# Editing a nanobody against a bacterial DUF1905 protein

The target is a bacterial protein containing a DUF1905 domain, and the sequence used here may be just one domain of it. The binder is a nanobody of 121 residues.

Target sequence: MKEPGINYQFSAKVCHHSSSPEMPGWMLVLLPKKLSFEIRKLFKELEEGWGRMKVIAQIGKSEWRTAIWFDTKQGTYLLPIKAEIRKKEQIVKDQVVNIVIMINI

Starting nanobody: QVQLVESGGGLVQAGGSLRLSCAASGYTSSIFVMGWFRQAPGKEREGVAAMPLPLGSPLYADSVKGRFTISRDKGKNTVYLQMDSLKPEDTATYYCAADVPGRDDGFTTQWGQGTQVTVSS

This is the structural model for those sequences.
């Protein structure tokens, strides 16, 4: 990671959620609750008014631009893991993965 | 590609209610979040409400909490914004927005054309 910013490292279990029965759904992680609270406290202004915060994510050797979204009922951010990354890093449902996110200013 | 069509704007007296609708079409299975933004003349566009679709937990701007409710039709790609106890300060063009995967390793926001809400004193 070459860009200036703040890095956070955590482990989380990969979960599958579908928005409707006909859709393939999303593979995502929930950031740890304590970390989510700290991130939001410091960077809520970057949420672009609807809970989205742009990040650079890293799992294993893969690094990609994405976002985290705050979920008020969980009190955590959601991080989707796109199919390309899951294929490259051989990520499956219920696997615990080690993740780094970088928040740019 | 995703297309968004808003409806339900109009003129209403303070204290009144309006219900906005946003219908999504196209490759809607790619949508991660749907939500509403607004922009008043001379102001920056601001977020109003959002619903990440995987978990469906809504998020609201502080200025509208308790007055506005975002919801979604089950089995349809339509979200609604129920706006109650409207104030003149709520006057704005309201835009539906959806986040979909972009080509450049990110998410791209798709925007509707906007619908005007005017709240008179």
């Amino acid at each position: 990671m070459k860009e200036p910013g703040i890095n956070y490292q955590f482990s989380a279990k990969v979960c599958h959620h579908s928005s409707s029965p006909e859709m393939p759904g999303w593979m995502l992680v929930l950031l740890p609750k304590k970390l989510s609270f700290e991130i939001r406290k410091l960077f809520k202004e970057l949420e672009e008014g609807w809970g989205r915060m742009k990040v650079i994510a890293q799992i294993g050797k893969s690094e990609w631009r994405t976002a985290i979204w705050f979920d008020t009922k969980q009190g955590t951010y959601l991080l989707p893991i796109k199919a390309e990354i899951r294929k490259k890093e051989q990520i499956v449902k219920d696997q615990v993965v080690n993740i780094v996110i970088m928040i740019n200013i | 590609q995703v297309q968004l069509v808003e409806s339900g704007g109009g003129l209403v007296q303070a204290g009144g209610s309006l219900r906005l609708s946003c219908a999504a079409s196209g490759y809607t299975s790619s949508i991660f979040v749907m939500g509403w933004f607004r922009q008043a003349p001379g102001k920056e566009r601001e977020g109003v409400a959002a619903m990440p679709l995987p978990l469906g937990s809504p998020l609201y701007a502080d200025s509208v909490k308790g007055r506005f409710t975002i919801s979604r039709d089950k089995g349809k790609n339509t979200v609604y914004l129920q706006m109650d106890s409207l104030k003149p300060e709520d006057t704005a063009t309201y835009y539906c927005a959806a986040d979909v995967p972009g080509r450049d390793d990110g998410f791209t926001t798709q925007w509707g054309q906007g619908t005007q809400v005017t709240v008179s004193s």

The site spans several strands and loops of the target. It includes the aromatic Trp26, Trp50 and Trp69, the nonpolar Leu28, Leu78 and Pro80, and the polar or charged His17, Arg52 and Asp71. Numbering runs sequentially along each chain, without an antibody numbering scheme.

All structures and outcomes here come from a computational model, so they are plausible predictions that no experiment has checked. Each design edits the reference, meaning the best design so far, and is compared with it. The starting nanobody is the first reference.

## Design 1

What does phenylalanine do in place of the binder's Pro54, a CDR2 residue resting on the target's Trp26 and Leu28?

Result: The edit is predicted to be damaging and is dropped. The model cannot place this nanobody reliably, so its contacts are unknown. The large ring may not fit where the compact proline sits.

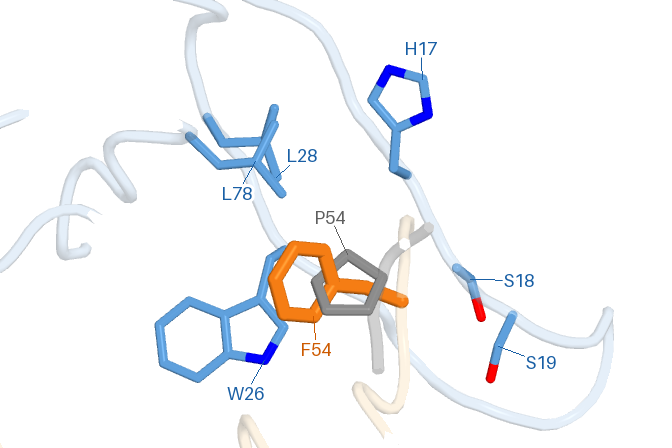
Phenylalanine in place of Pro54 near the target's Trp26 and Leu28, with the old side chain gray, the new one orange and target residues blue. In every panel, a dashed line is a polar contact in that particular model; the description keeps to bonds found in a majority of the models.

## Design 2

The binder's Ser57, in CDR2, hydrogen-bonds to the target's Asp71 and touches Lys73. What happens with threonine in its place?

Result: Computed binding is about unchanged, and the reference stays. Threonine keeps both contacts, probably because it also carries a hydroxyl. The binder's Pro58 loses a backbone hydrogen bond to the target's Thr72 at no evident cost.

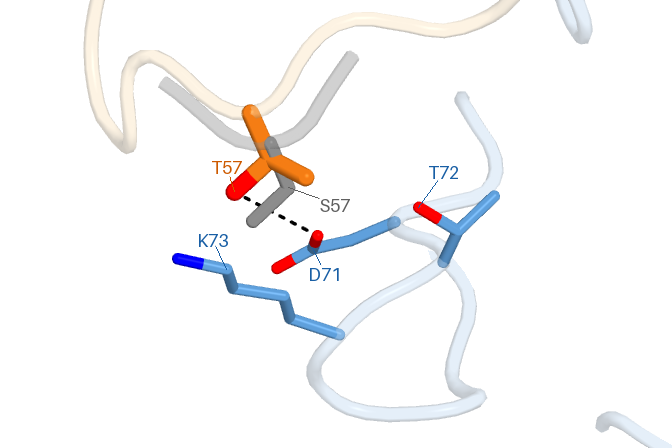
Threonine in place of Ser57, with the target's Asp71, Thr72 and Lys73.

## Design 3

How does alanine fare in place of the binder's Pro54, against the target's Trp26 and Leu28?

Result: It is predicted to be tolerated, with no real gain, so proline stays. Alanine still touches Trp26 but not Leu28. Taken with the phenylalanine result, this suggests that small size matters more here than the proline ring.

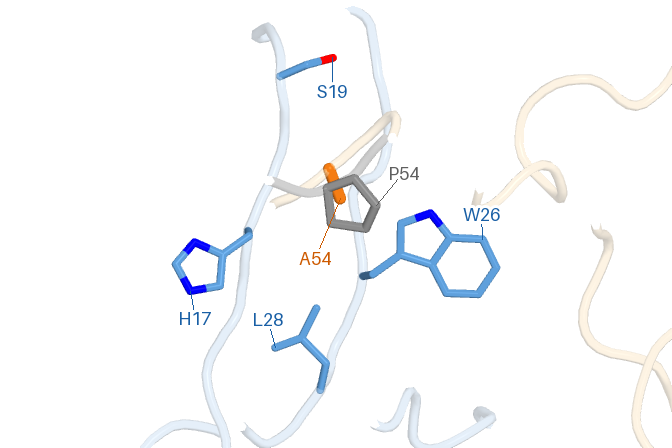
Alanine in place of Pro54, with the target's Trp26 and Leu28.

## Design 4

In CDR3, the binder's Asp99 lies against the target's Trp50, Arg52 and Trp69 and forms a salt bridge with that arginine. What follows from leucine in its place?

Result: Computed binding goes down sharply, and the edit is discarded. No dependable bound structure emerges. Leucine is similar in size but uncharged, so loss of the salt bridge is a likely cause.

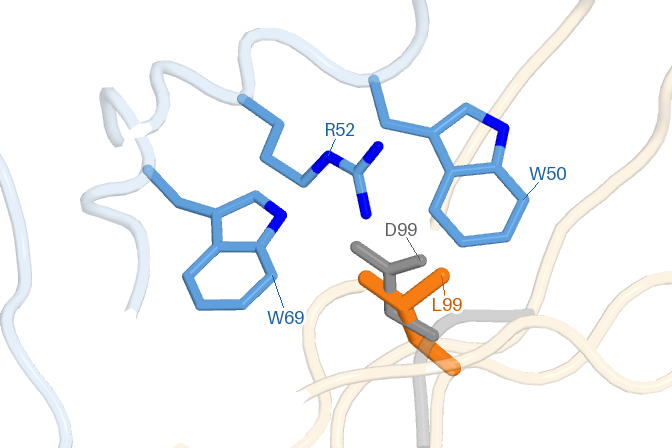
Leucine in place of Asp99, with the target's Trp50, Arg52 and Trp69.

## Design 5

What about leucine in place of the binder's Pro101, a CDR3 residue that touches the target's Trp26?

Result: The predicted effect is strongly positive, and this becomes the reference. Leucine keeps Trp26 and also reaches the target's Trp69 and Pro80, probably covering this nonpolar patch more fully. The binder's Asp99 gains hydrogen bonds to the target's Trp50 and Trp69, and its Gly47 gains a backbone bond to the target's Glu48.

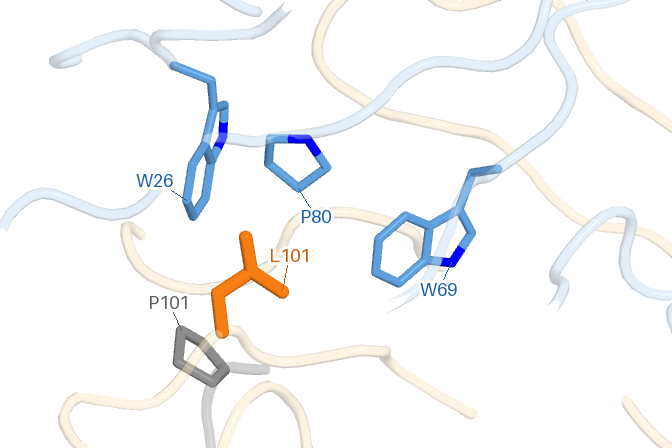
Leucine in place of Pro101, with the target's Trp26, Trp69 and Pro80.

## Design 6

The binder's Ser30, in CDR1, only grazes the target's Trp26. What does aspartate do in its place?

Result: The predicted effect is neutral, and serine is retained. Aspartate makes the same marginal contact, so the position is probably too peripheral for the charge to matter.

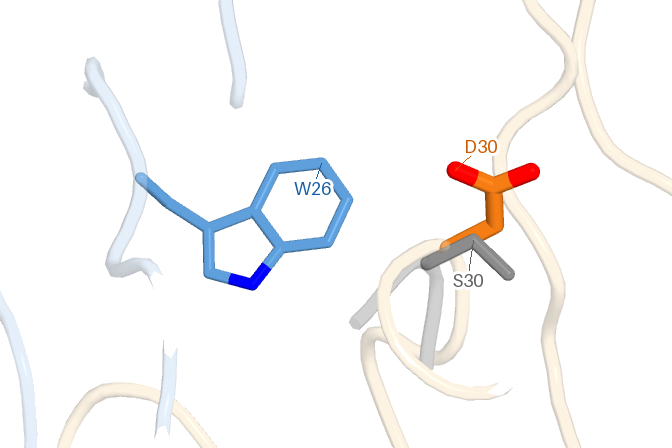
Aspartate in place of Ser30, with the target's Trp26.

## Design 7

What comes of proline in place of the binder's Ala50, a CDR2 residue lying against the target's Trp50?

Result: The edit is predicted to be tolerated but brings no advantage, so it is not kept. Proline, also small and nonpolar, holds the contact. The binder's Leu59 slips off the target's Trp50 and Gly51, and the bond from the binder's Gly47 disappears, apparently without penalty.

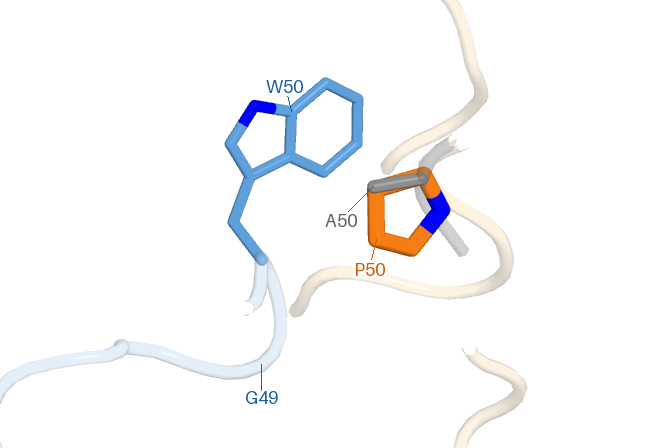
Proline in place of Ala50, with the target's Gly49 and Trp50.

## Design 8

The binder's Leu59, in CDR2, touches the target's Trp50, Gly51, Phe70 and Thr72, while its Asp104, in CDR3, sits near the like-charged Glu84 of the target. What happens with glycine in place of Leu59 and tryptophan in place of Asp104?

Result: The pair is predicted to weaken binding greatly and is dropped. Neither new residue makes a lasting contact with the target. Losing the leucine's nonpolar surface may outweigh any relief of charge repulsion, but the edits cannot be judged separately.

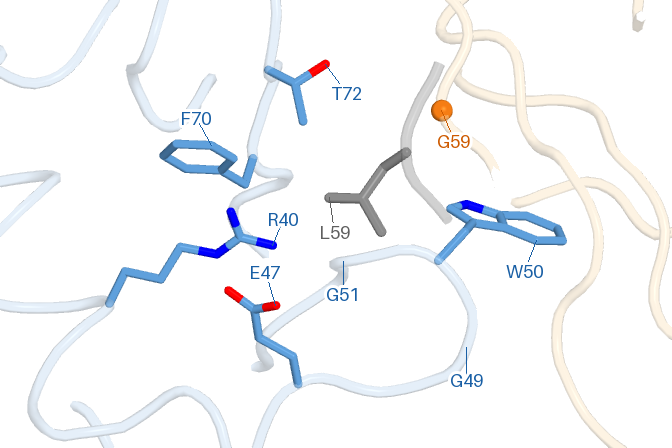
Glycine in place of Leu59, with the target's Trp50, Gly51, Phe70 and Thr72.

## Design 9

The binder's Val33, in CDR1, touches the target's Trp50 and Trp69. How does aspartate in its place fare, together with asparagine in place of Leu59, the binder residue against Trp50, Gly51, Phe70 and Thr72?

Result: Computed binding goes down steeply, so the reference stands. Aspartate hydrogen-bonds to Trp69 but leaves Trp50, while asparagine still touches Trp50 and bonds to the backbone of Phe70. The binder's Ala97 also loses Trp50. The new polar bonds seem a poor trade for nonpolar cover of that ring, though either edit could be responsible.

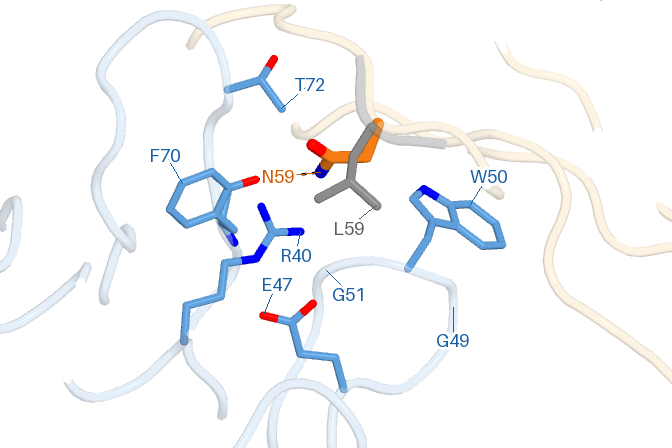
Asparagine in place of Leu59, with the target's Trp50, Gly51, Phe70 and Thr72.

## Design 10

In CDR1, the binder's Phe32 nestles among the target's Trp26, Leu28, Trp69, Leu78 and Pro80. What does tyrosine do in its place?

Result: The predicted effect is negative, and phenylalanine stays. Tyrosine keeps the tryptophans and Pro80 but loses both leucines. Its hydroxyl probably suits this nonpolar pocket poorly and shifts the ring.

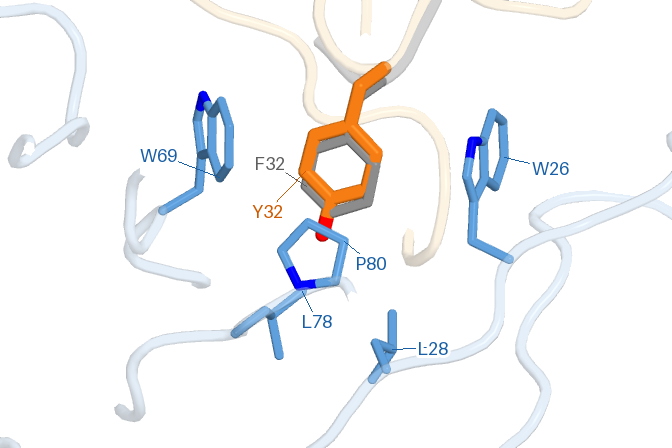
Tyrosine in place of Phe32, with the target's Trp26, Leu28, Trp69, Leu78 and Pro80.

## Design 11

What is the effect of threonine in place of the binder's Leu55, a CDR2 residue touching the target's His17, Asp71 and Leu78?

Result: The edit is predicted to be advantageous and gives a new reference. Threonine gives up His17 and Leu78 but hydrogen-bonds to Asp71, and the binder's Pro54 now touches His17. Offering a hydroxyl to the carboxylate plausibly explains the gain.

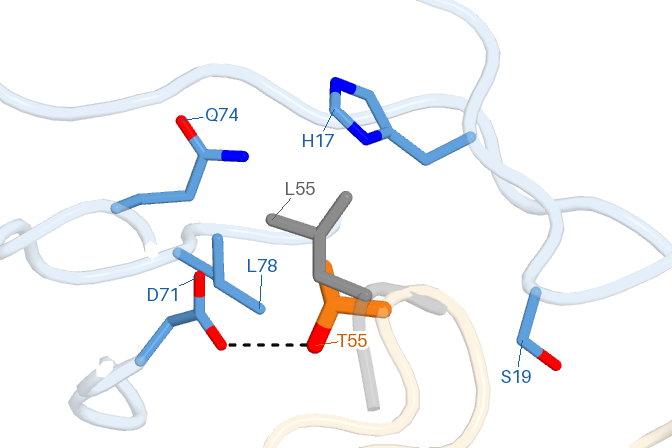
Threonine in place of Leu55, with the target's His17, Asp71 and Leu78.

## Design 12

The binder's Thr55 now hydrogen-bonds to the target's Asp71. What happens with valine in its place?

Result: Valine is predicted to be very damaging, so threonine stays. It touches only the target's Leu78, and the binder's Pro54 loses the target's His17 and Leu28. Valine has threonine's shape without the hydroxyl, and it seems too short to compensate by reaching His17 as leucine does.

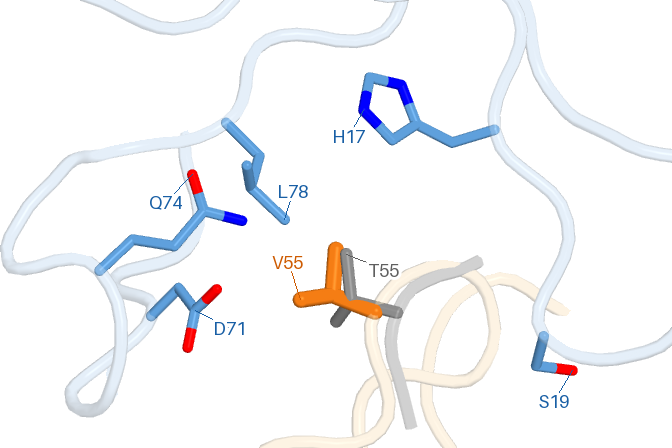
Valine in place of Thr55, with the target's His17, Asp71 and Leu78.

## Design 13

In the binder's CDR1, Ile31 just brushes the target's Trp26, and Phe32 touches Trp26, Leu28, Trp69, Leu78 and Pro80. What follows from valine in place of Ile31 and leucine in place of Phe32?

Result: The predicted effect is strongly negative, and neither edit is kept. Valine remains marginal, while leucine, like tyrosine earlier, loses the target's Leu28 and Leu78. An underfilled pocket is a likely cause, although the valine's share is unknown.

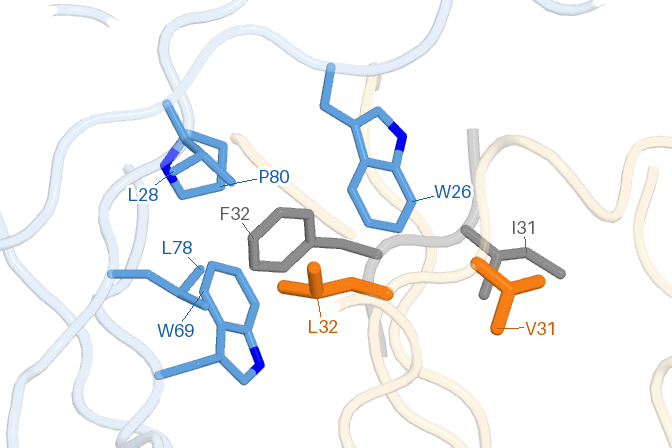
Leucine in place of Phe32 and valine in place of Ile31, with the target's Trp26, Leu28, Trp69, Leu78 and Pro80.

## Design 14

The binder's Leu101 spans the target's Trp26, Trp69 and Pro80. What does proline, the original residue, do in its place?

Result: The reversal is predicted to weaken binding markedly, so leucine stays. Proline touches only Trp26, and the binder's Asp99 loses its hydrogen bond to the target's Trp50. This mirrors design 5 and suggests that leucine's reach, or a loop freed from proline's constraint, matters.

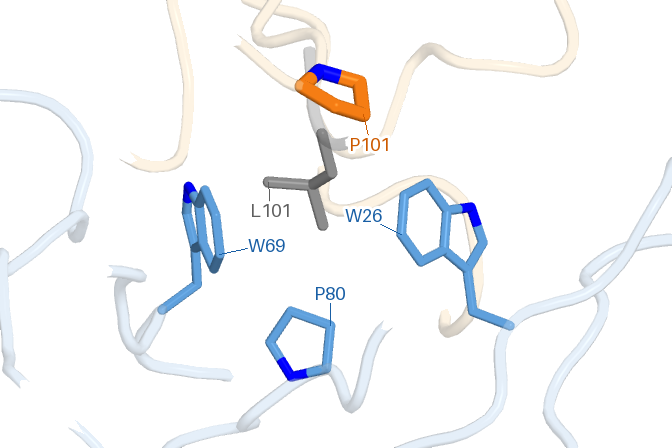
Proline in place of Leu101, with the target's Trp26, Trp69 and Pro80.

## Design 15

In the binder's CDR2, Pro52 hardly reaches the target's Phe70 and Leu78, and Thr55 hydrogen-bonds to Asp71. How does isoleucine in place of Pro52 fare alongside leucine in place of Thr55?

Result: Computed binding goes up, and both edits enter the reference. Isoleucine settles against the target's Asp71 and Leu78, while leucine touches His17, Gln74 and Leu78. The binder's Ile31 and Trp36 gain backbone hydrogen bonds to the target's Trp26 and Trp50, respectively, though its Phe32 loses Leu78. Since leucine earlier trailed threonine, the gain probably depends on isoleucine, alone or in combination with it.

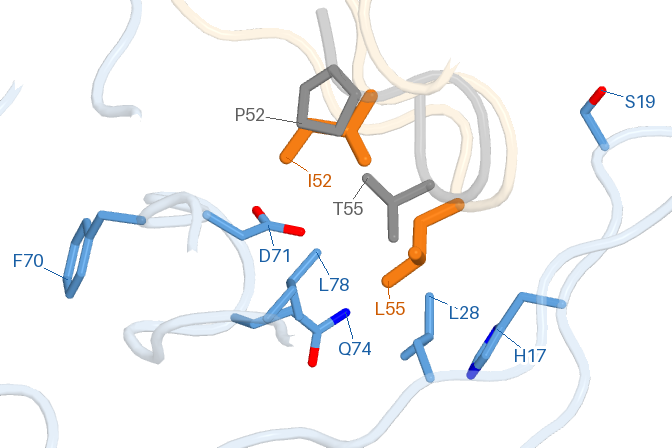
Isoleucine in place of Pro52 and leucine in place of Thr55, with the target's His17, Asp71, Gln74 and Leu78.

## Design 16

What does glutamine do in place of the binder's Phe107, a CDR3 residue against the target's Trp26, Trp69 and Pro80?

Result: It is predicted to be highly damaging and is discarded. Glutamine leaves that patch and touches the target's Arg52 instead. A flexible polar side chain probably cannot replace an aromatic ring against these nonpolar surfaces.

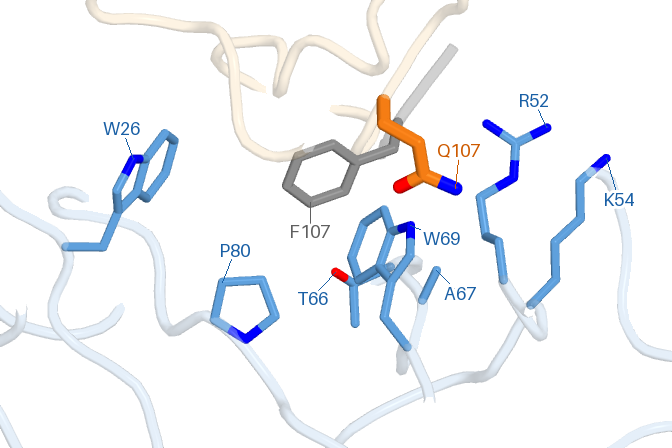
Glutamine in place of Phe107, with the target's Trp26, Arg52, Trp69 and Pro80.

## Design 17

The binder's Gly35, in CDR1, makes only faint contact with the target's Trp50. What happens with methionine in its place?

Result: Computed binding goes down substantially, and glycine stays. Methionine touches Trp50, but the binder's Val33 loses that ring, and the backbone bonds from its Ile31 and Trp36 vanish. Glycine probably leaves room that the tryptophan needs.

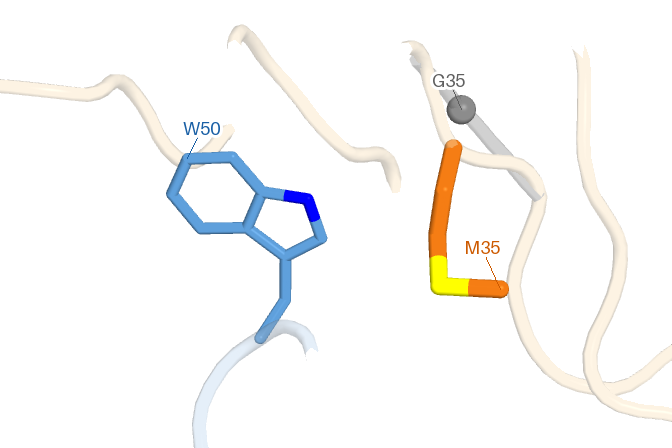
Methionine in place of Gly35, with the target's Trp50.

## The best design

Design 15 is the best overall, with a confidently modelled interface and much stronger predicted binding than the start. It carries isoleucine in place of Pro52 and leucine in place of Pro101, with position 55 back at leucine.

Final nanobody: QVQLVESGGGLVQAGGSLRLSCAASGYTSSIFVMGWFRQAPGKEREGVAAMILPLGSPLYADSVKGRFTISRDKGKNTVYLQMDSLKPEDTATYYCAADVLGRDDGFTTQWGQGTQVTVSS

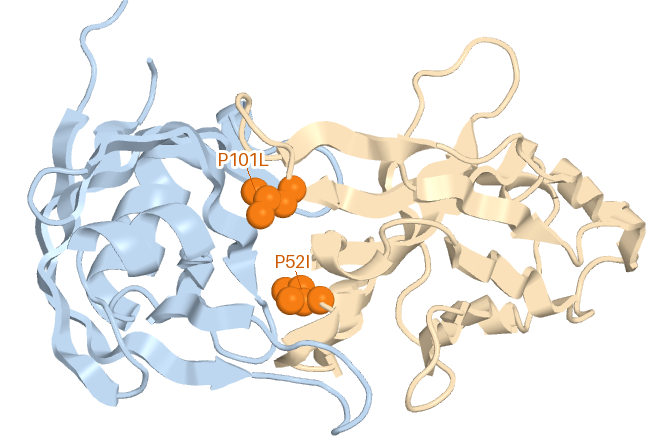
The whole final complex, with the target pale blue, the binder pale orange and side chains that differ from the start as orange spheres.

## What does this target want from a binder?

The predictions favor nonpolar cover of the target's Trp26, Trp69 and Pro80, supplied by the binder's Phe32 and Phe107. Leucine is clearly preferred to proline at binder position 101, although in the final model it touches only Trp26. The target's Trp50 appears to need both room, left by the binder's Gly35, and nonpolar neighbors such as Val33, Phe37, Ala50 and Leu59. Its Arg52 favors an acidic partner, the binder's Asp99.

Near the target's Asp71 and Leu78, the predictions favor a small residue at binder position 54 and isoleucine at 52 paired with leucine at 55. With proline at 52, threonine does best of the residues tried at 55.

They argue against bulk at binder positions 35 and 54, tyrosine at 32, valine at 55, leucine at 99 and glutamine at 107. Small or polar replacements at 33 and 59, and leucine at 32, also look unfavorable, though these appear only in paired edits.